# Minibinder mutations against a clostridial acetyltransferase

The target is ribosomal-protein-alanine N-acetyltransferase from Clostridia.

Target sequence: MSGTVELTTDRLILRRHQPEDAAVLFEILGSDPQMFEYSGWNPYQTKEKAAETIETFIKSYDDPHFYGWGIVNKGKLVGTIGAYDYDADKNQIEIGMSIDRASWGQGFATEALIVVLHYLTEDENIQAVTGWCASDNIGSLKAMEKAGMKRIRLEKEALTINHRMFDKLIFEYTS

Starting binder: PPTIQEEAGMDARQYDRVLKRLKRKLKKAGLPFEPGNVERALQRLIRREKHSPYFAELAELSPELVAALAAEIAEELRRQQ

Predicted starting complex, target first:
Amino acid sequence: MSGTVELTTDRLILRRHQPEDAAVLFEILGSDPQMFEYSGWNPYQTKEKAAETIETFIKSYDDPHFYGWGIVNKGKLVGTIGAYDYDADKNQIEIGMSIDRASWGQGFATEALIVVLHYLTEDENIQAVTGWCASDNIGSLKAMEKAGMKRIRLEKEALTINHRMFDKLIFEYTS
Amino acid sequence: PPTIQEEAGMDARQYDRVLKRLKRKLKKAGLPFEPGNVERALQRLIRREKHSPYFAELAELSPELVAALAAEIAEELRRQQ
């Protein structure tokens, strides 16, 4: 297990977080309520919280089982992608990501997913990678499908977001 | 009225991470999904993962919210069986 190593694609650099990322993530992700409509995870809600979150990422990089990247396009941080909750019995991990809303529609989610899925399965020897989204989150479900993940299950009313219930759509990638 | 998840200040992805981790721990230990077993596993998770970006905020939960959250999670895990 090599943990969070730098990965590259035609347009993206996936790199470890650095302290300067906190202010950017607060601005592009944390302060935008639409980024959390379908999942809600917002560890960047204030400048102070974003700094604390980035510090915990930085402290985690010595762990060869930790996977947490900033997504960079043309020198600008445009989002995050990571894998977590490794299940050793199934040799399985979950992937999650957020792309700055101003950068949507350019295929960055799909491109980042492809390189990370390849790294986790081919280089880190993980058998399966799962992901999920609210069933109404068309952008996320299409990005996962285009990256080669398959729909494997629907869990009805499994998500509570802003006092509303949503269905959870689960995807899997195997090597 | 807010759910226990919302009262604890947890978003859906954070709640999902906790629920899945506790399910896996209890299954591996061969323990039933009872509130007490879930609560002890949740307390252990909070202590062991206080430096994880995915779990560190759980350390801010009051003992009363930890117990209430554990009870809600236990109910959900039993429903999934």

Nothing here is measured in a lab: every structure and every effect is a computed prediction.

## Binder helices 2, 3 and 4

The first mutant changes binder Gln14 to Thr, His51 to Ser and Glu60 to Tyr. Predicted binding is improved. Gln14 only grazes target Trp41, whereas Thr14 hydrogen bonds to it. Glu60 has no stable partner, but Tyr60 hydrogen bonds to target Glu52, an acid that plausibly prefers a hydroxyl to another acid. Position 51 just brushes target Thr56 and Ser60 either way.

Elsewhere, binder Ala12 and Tyr54 gain hydrogen bonds to the target backbone, while binder Arg17 stops resting on target Trp41. No mutation can take sole credit, and all three enter the working design.

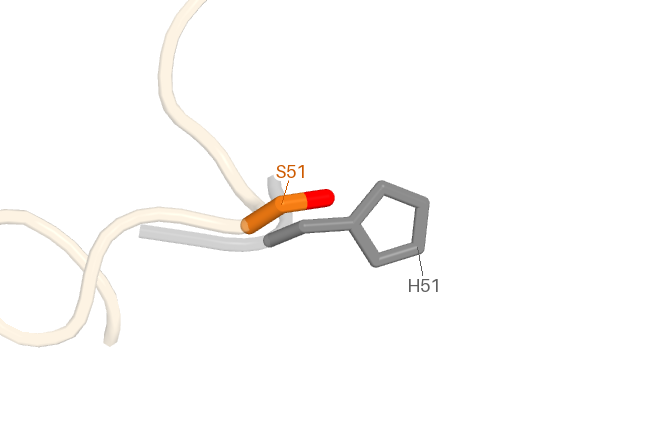
Binder His51 to Ser, with the old side chain gray and the new one orange; target residues, blue in other close-ups, are too distant to appear. These views use one predicted model apiece and draw its polar contacts as dashes; only those that persist from model to model count as bonds in the text.

## The binder loops and their neighbors

The next mutant combines Ala8 to Pro, Tyr54 to His and Glu57 to Tyr. Computed binding goes down sharply, so the working design stands. Binder Tyr54 lies against target Trp41, Phe57, Phe66 and Tyr84, while Ala8 and Glu57 make little contact. The mutant cannot be placed reliably, leaving its contacts unknown, though proline could disrupt helix 1.

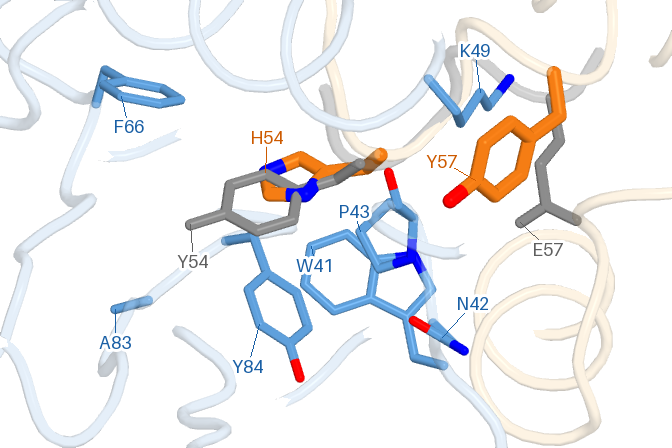
Binder Tyr54 to His and Glu57 to Tyr, overlaid on the earlier pose near target Trp41, Lys49 and Tyr84.

Asp11 to Ile, Arg24 to Ala and Tyr54 to Ile are together predicted to be very harmful, and are dropped. Binder Asp11 hydrogen bonds to the backbone of target Asn42, and binder Arg24 forms a salt bridge with target Asp85. Hydrocarbon side chains can do neither, which may contribute.

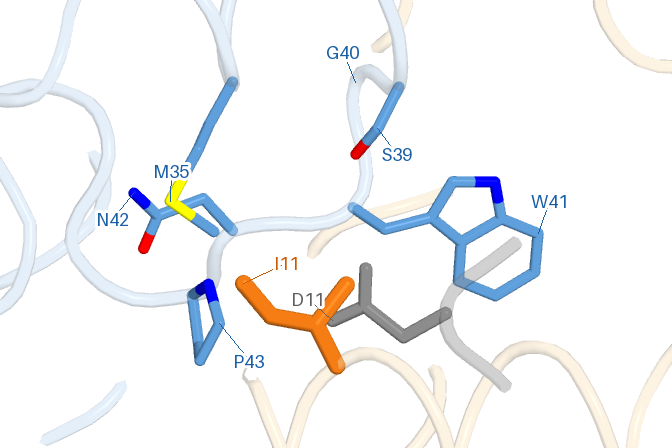
Binder Asp11 to Ile beside target Gly40, Trp41 and Asn42.

With Asp11 to Ser, Pro53 to Asp and Tyr54 to Glu, predicted binding is greatly reduced, and nothing is kept. Binder Pro53 and Tyr54 both touch target Phe57 and Phe66. No dependable complex emerges, but burying two acids against those rings would probably be costly.

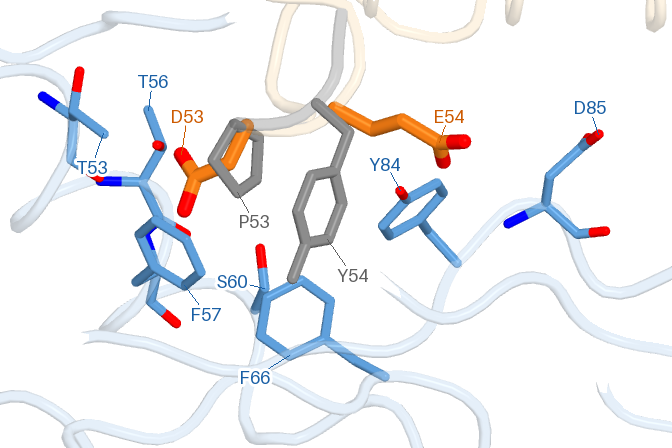
Binder Tyr54 to Glu and Pro53 to Asp, overlaid on the earlier pose near target Phe57 and Phe66.

Changing Gln5 to Ser, Asp11 to Phe and Arg21 to Asn is expected to reduce affinity severely, so the mutant is set aside. Binder Gln5 reaches the backbone of target Thr160, and binder Arg21 pairs with target Asp85. Serine may be too short, asparagine lacks the charge, and the phenylalanine ring cannot replace Asp11's hydrogen bond.

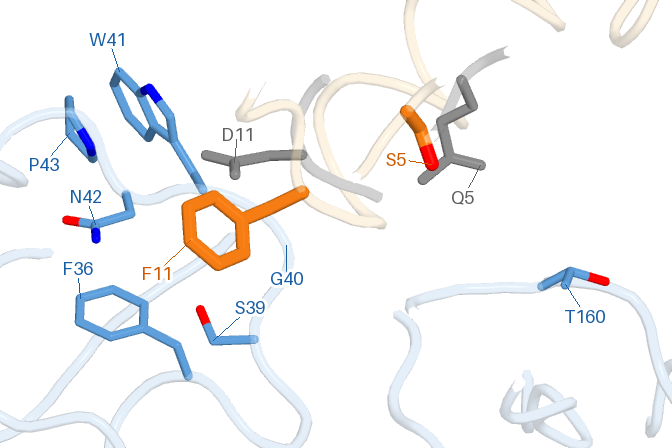
Binder Asp11 to Phe and Gln5 to Ser, with target Trp41, Asn42 and Thr160.

## Around target Glu94, Trp132 and His163

Glu6 to Lys comes with Asp16 to Thr and Tyr60 to Thr. Computed binding falls steeply, and the working design stays. Binder Glu6 hydrogen bonds to target His163, while binder Asp16 engages target Trp132 and Lys168. Removing both acids, along with the tyrosine that reaches target Glu52, may weaken several patches at once.

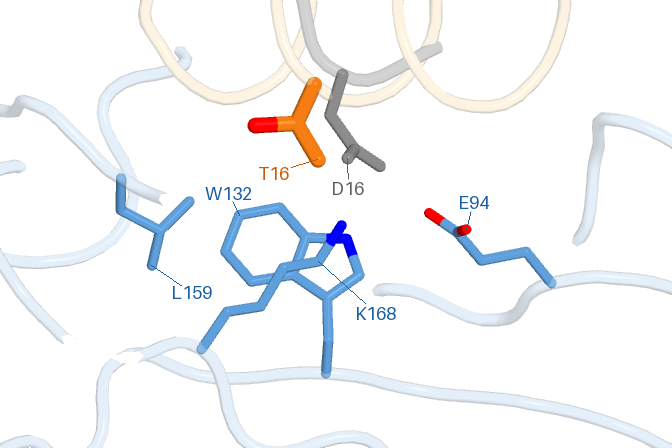
Binder Asp16 to Thr among target Glu94, Trp132 and Lys168.

A mutant carrying Asp11 to Phe, Arg13 to Trp and Pro53 to Asn has much lower predicted binding and is discarded. Binder Arg13 lies against target Trp41 and Trp132, hydrogen bonds to target Tyr84 and forms a salt bridge with target Glu94. Tryptophan offers bulk without charge and probably cannot sustain this network.

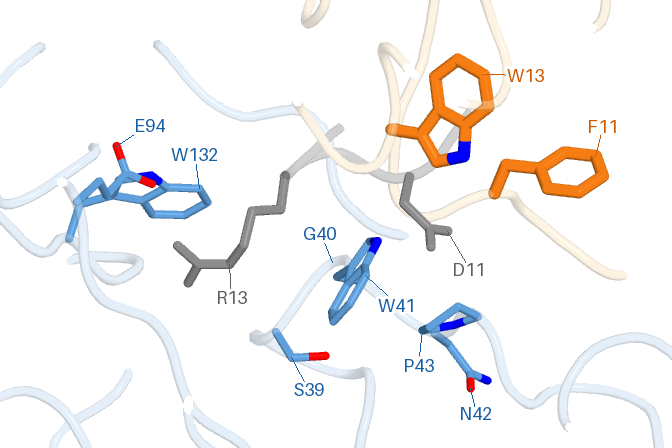
Binder Asp11 to Phe and Arg13 to Trp, overlaid on the earlier pose near target Trp41, Glu94 and Trp132.

Next come Asp16 to Lys, Arg24 to Glu and Tyr54 to Leu. The set is predicted to be strongly harmful and is not retained. Both charge reversals could turn attraction into repulsion, at target Lys168 and Asp85 respectively. Leucine also lacks a polar group to replace Tyr54's bond to the backbone of target Tyr67.

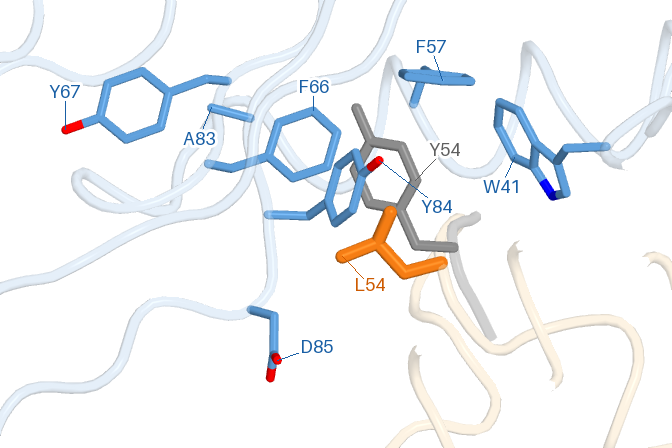
Binder Tyr54 to Leu, overlaid on the earlier pose near target Phe57, Phe66 and Tyr84.

For Glu6 to Gln, Arg13 to Tyr and Pro53 to Phe, computed binding goes far down, leaving the working design as it is. The new contacts are uncertain, but tyrosine cannot preserve the salt bridge to target Glu94, and phenylalanine may crowd the spot where proline meets target Thr56 and Phe57.

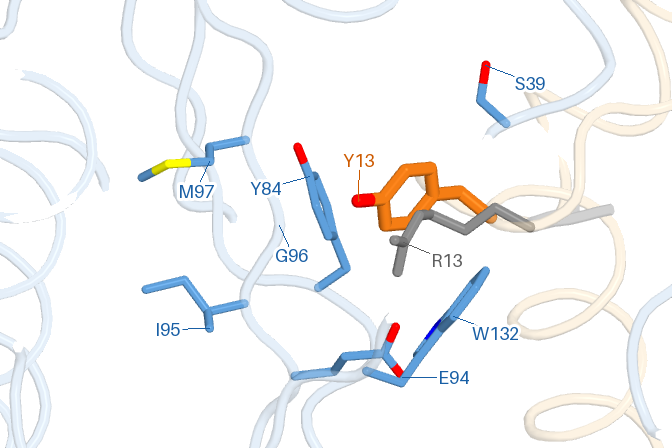
Binder Arg13 to Tyr near target Tyr84, Glu94 and Trp132.

Glu6 to Leu, Ala12 to Ser and Ser52 to Trp are expected to reduce affinity greatly and are left behind. Leucine gives up side-chain hydrogen bonding to target His163, and serine adds polarity where Ala12 touches target Ile161. Binder Ser52 only skims target Thr56, and whether tryptophan fits there is unresolved.

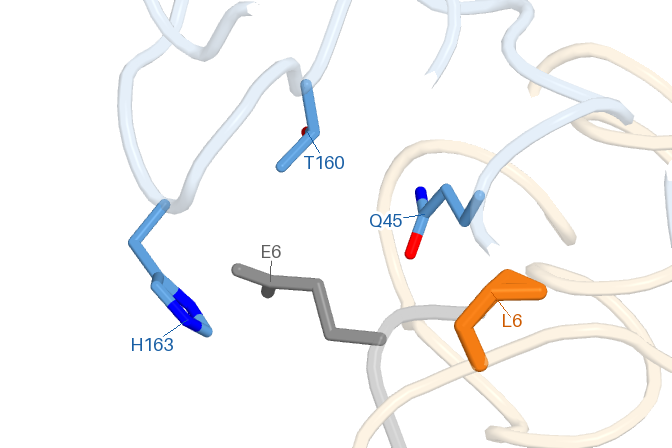
Binder Glu6 to Leu, overlaid on the earlier pose near target Thr160 and His163.

## Binder helix 2 and the loop before helix 4

The following mutant has Asp11 to Ser, Lys20 to Arg and Pro53 to Ala. Predicted binding is sharply reduced, so none carries forward. Arginine keeps the charge that pairs Lys20 with target Glu94, and serine could still hydrogen bond. The old contacts do not readily explain so large a loss.

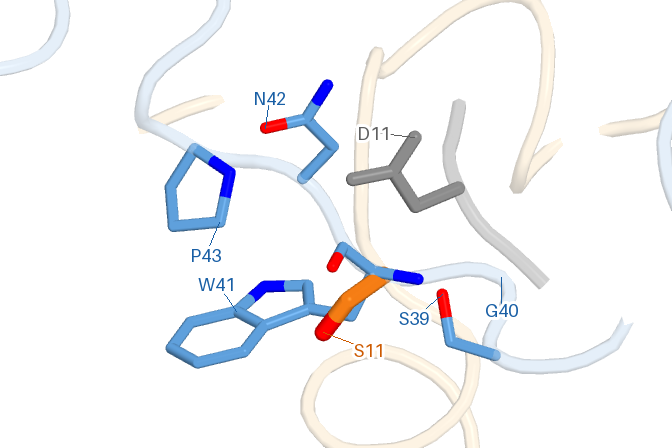
Binder Asp11 to Ser, overlaid on the earlier pose near target Gly40, Trp41 and Asn42.

Combining Ala12 to Lys, Arg21 to Gln and Glu57 to Arg is predicted to be highly harmful, and the working design holds. Binder Ala12 sits close to target Gly40 and Ile161, perhaps leaving no room for lysine. Glutamine also forfeits the salt bridge to target Asp85.

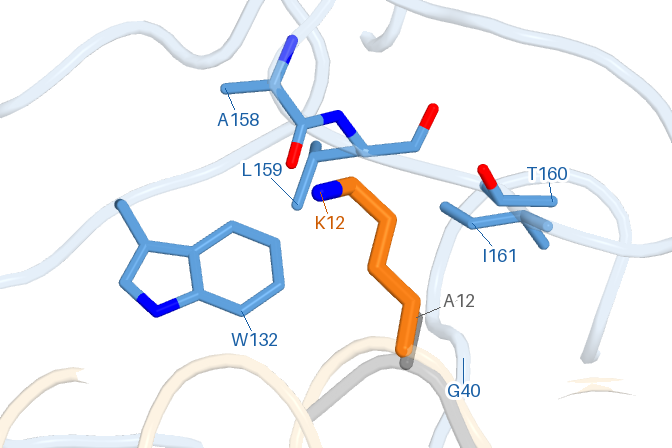
Binder Ala12 to Lys, overlaid on the earlier pose near target Gly40 and Ile161.

After Ala12 to Met, Asp16 to Asn and Pro53 to Glu, computed binding drops heavily, and the mutant is abandoned. Possible causes are crowding at binder position 12, loss of the charge facing target Lys168, and a new acid beside target Phe57 and Phe66.

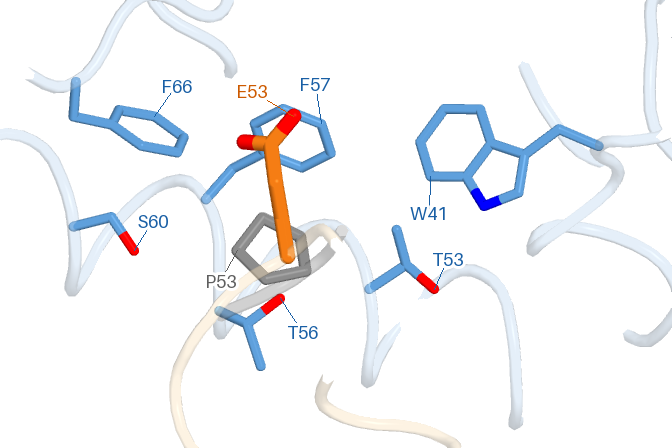
Binder Pro53 to Glu, overlaid on the earlier pose near target Thr56, Phe57 and Phe66.

Arg17 to Tyr comes with Pro53 to Gly and Tyr54 to His. Computed binding goes up sharply, and all three join the working design. Position 17 shifts its contact from target Tyr84 to Asp85. Gly53 trades proline's nonpolar contacts for a backbone hydrogen bond to target Ser60. His54 leaves target Trp41 but keeps the other aromatic neighbors and the bond to target Tyr67. It also touches target Gly82 and hydrogen bonds to the backbone of target Ala83.

Elsewhere, binder Arg13 settles against target Tyr84, and binder Lys50 gains a salt bridge with target Glu52 and a backbone hydrogen bond to target Thr56. Since the earlier His54 mutant fares poorly, context matters. Glycine's flexibility may help seat the smaller ring, or Pro8 and Tyr57 may mask a benefit.

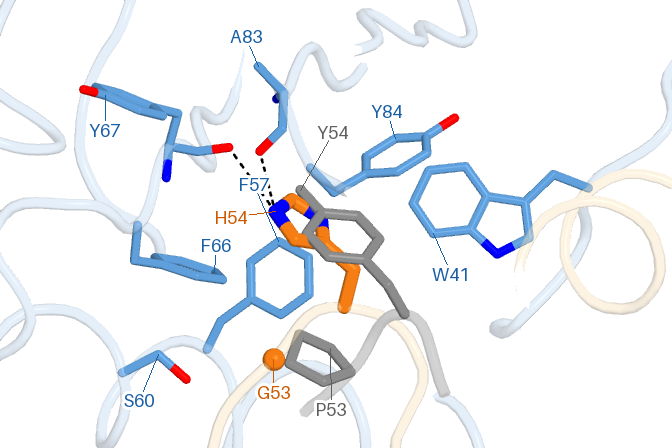
Binder Tyr54 to His and Pro53 to Gly, with target Ser60, Phe66, Tyr67 and Ala83.

Arg13 to Phe, Tyr17 to His and Ala56 to Gly are expected to reduce affinity steeply from this new level, and are dropped. Phenylalanine cannot supply arginine's polar bonds to target Glu94 and Tyr84. Histidine alters the ring touching target Asp85, while glycine removes the methyl against target Thr56 and may loosen helix 4.

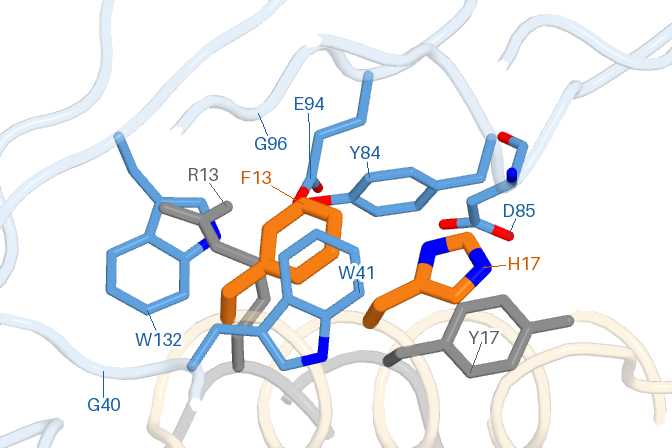
Binder Arg13 to Phe and Tyr17 to His, overlaid on the earlier pose near target Tyr84, Asp85 and Glu94.

With Glu6 to Asp, Arg13 to Ala and Arg21 to Ser, predicted binding is much reduced, so the working design remains. Aspartate may fall short of target His163, and losing both arginines removes salt bridges to target Glu94 and Asp85.

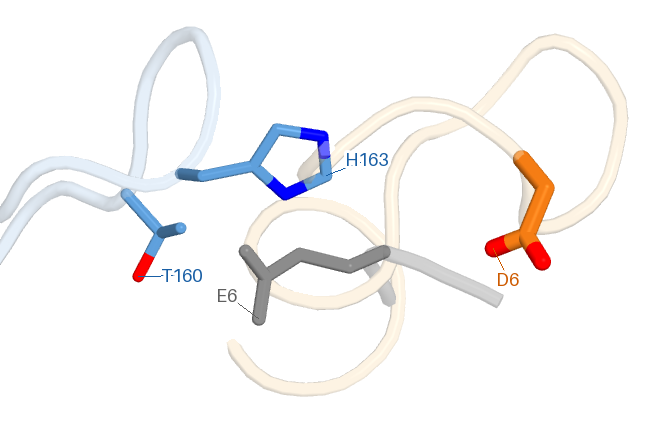
Binder Glu6 to Asp, overlaid on the earlier pose near target Thr160 and His163.

## The whole interface

The best design carries Thr14, Tyr17, Ser51, Gly53, His54 and Tyr60. Its interface is modelled with confidence, and its predicted binding is greatly improved over the start.

Final binder: PPTIQEEAGMDARTYDYVLKRLKRKLKKAGLPFEPGNVERALQRLIRREKSSGHFAELAYLSPELVAALAAEIAEELRRQQ

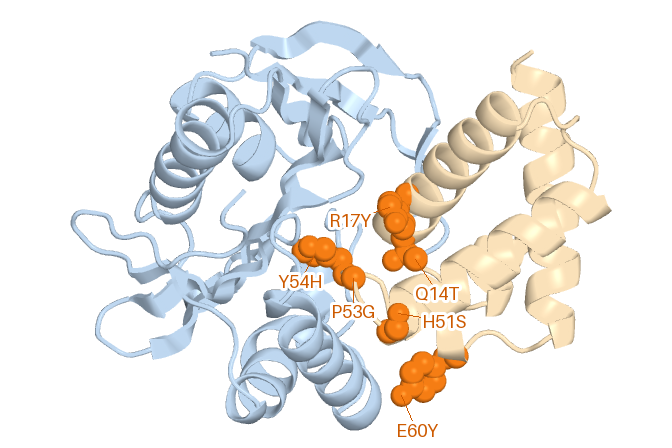
The final complex, with the target pale blue, the binder pale orange and side chains that differ from the start as orange spheres.

Because the mutations come in groups, each position's preference is an inference. The predictions favor a charged helix 2 on the binder: Arg13 and Lys20 facing target Glu94, Arg21 and Arg24 facing target Asp85, and Asp16 facing target Lys168. They also favor a small Ala12 and hydrogen-bonding acids at binder positions 6 and 11.

At the patch formed by target Phe57, Phe66 and Tyr84, they favor a ring that can hydrogen bond to backbone, best seen as binder His54 together with Gly53 and Tyr17. Hydroxyl-bearing side chains at binder positions 14 and 60 appear to suit target Trp41 and Glu52.

The predictions argue against removing or reversing the paired charges, replacing binder Arg13 with a ring, enlarging Ala12, putting acids at 53 or 54, or using an aliphatic side chain at 54.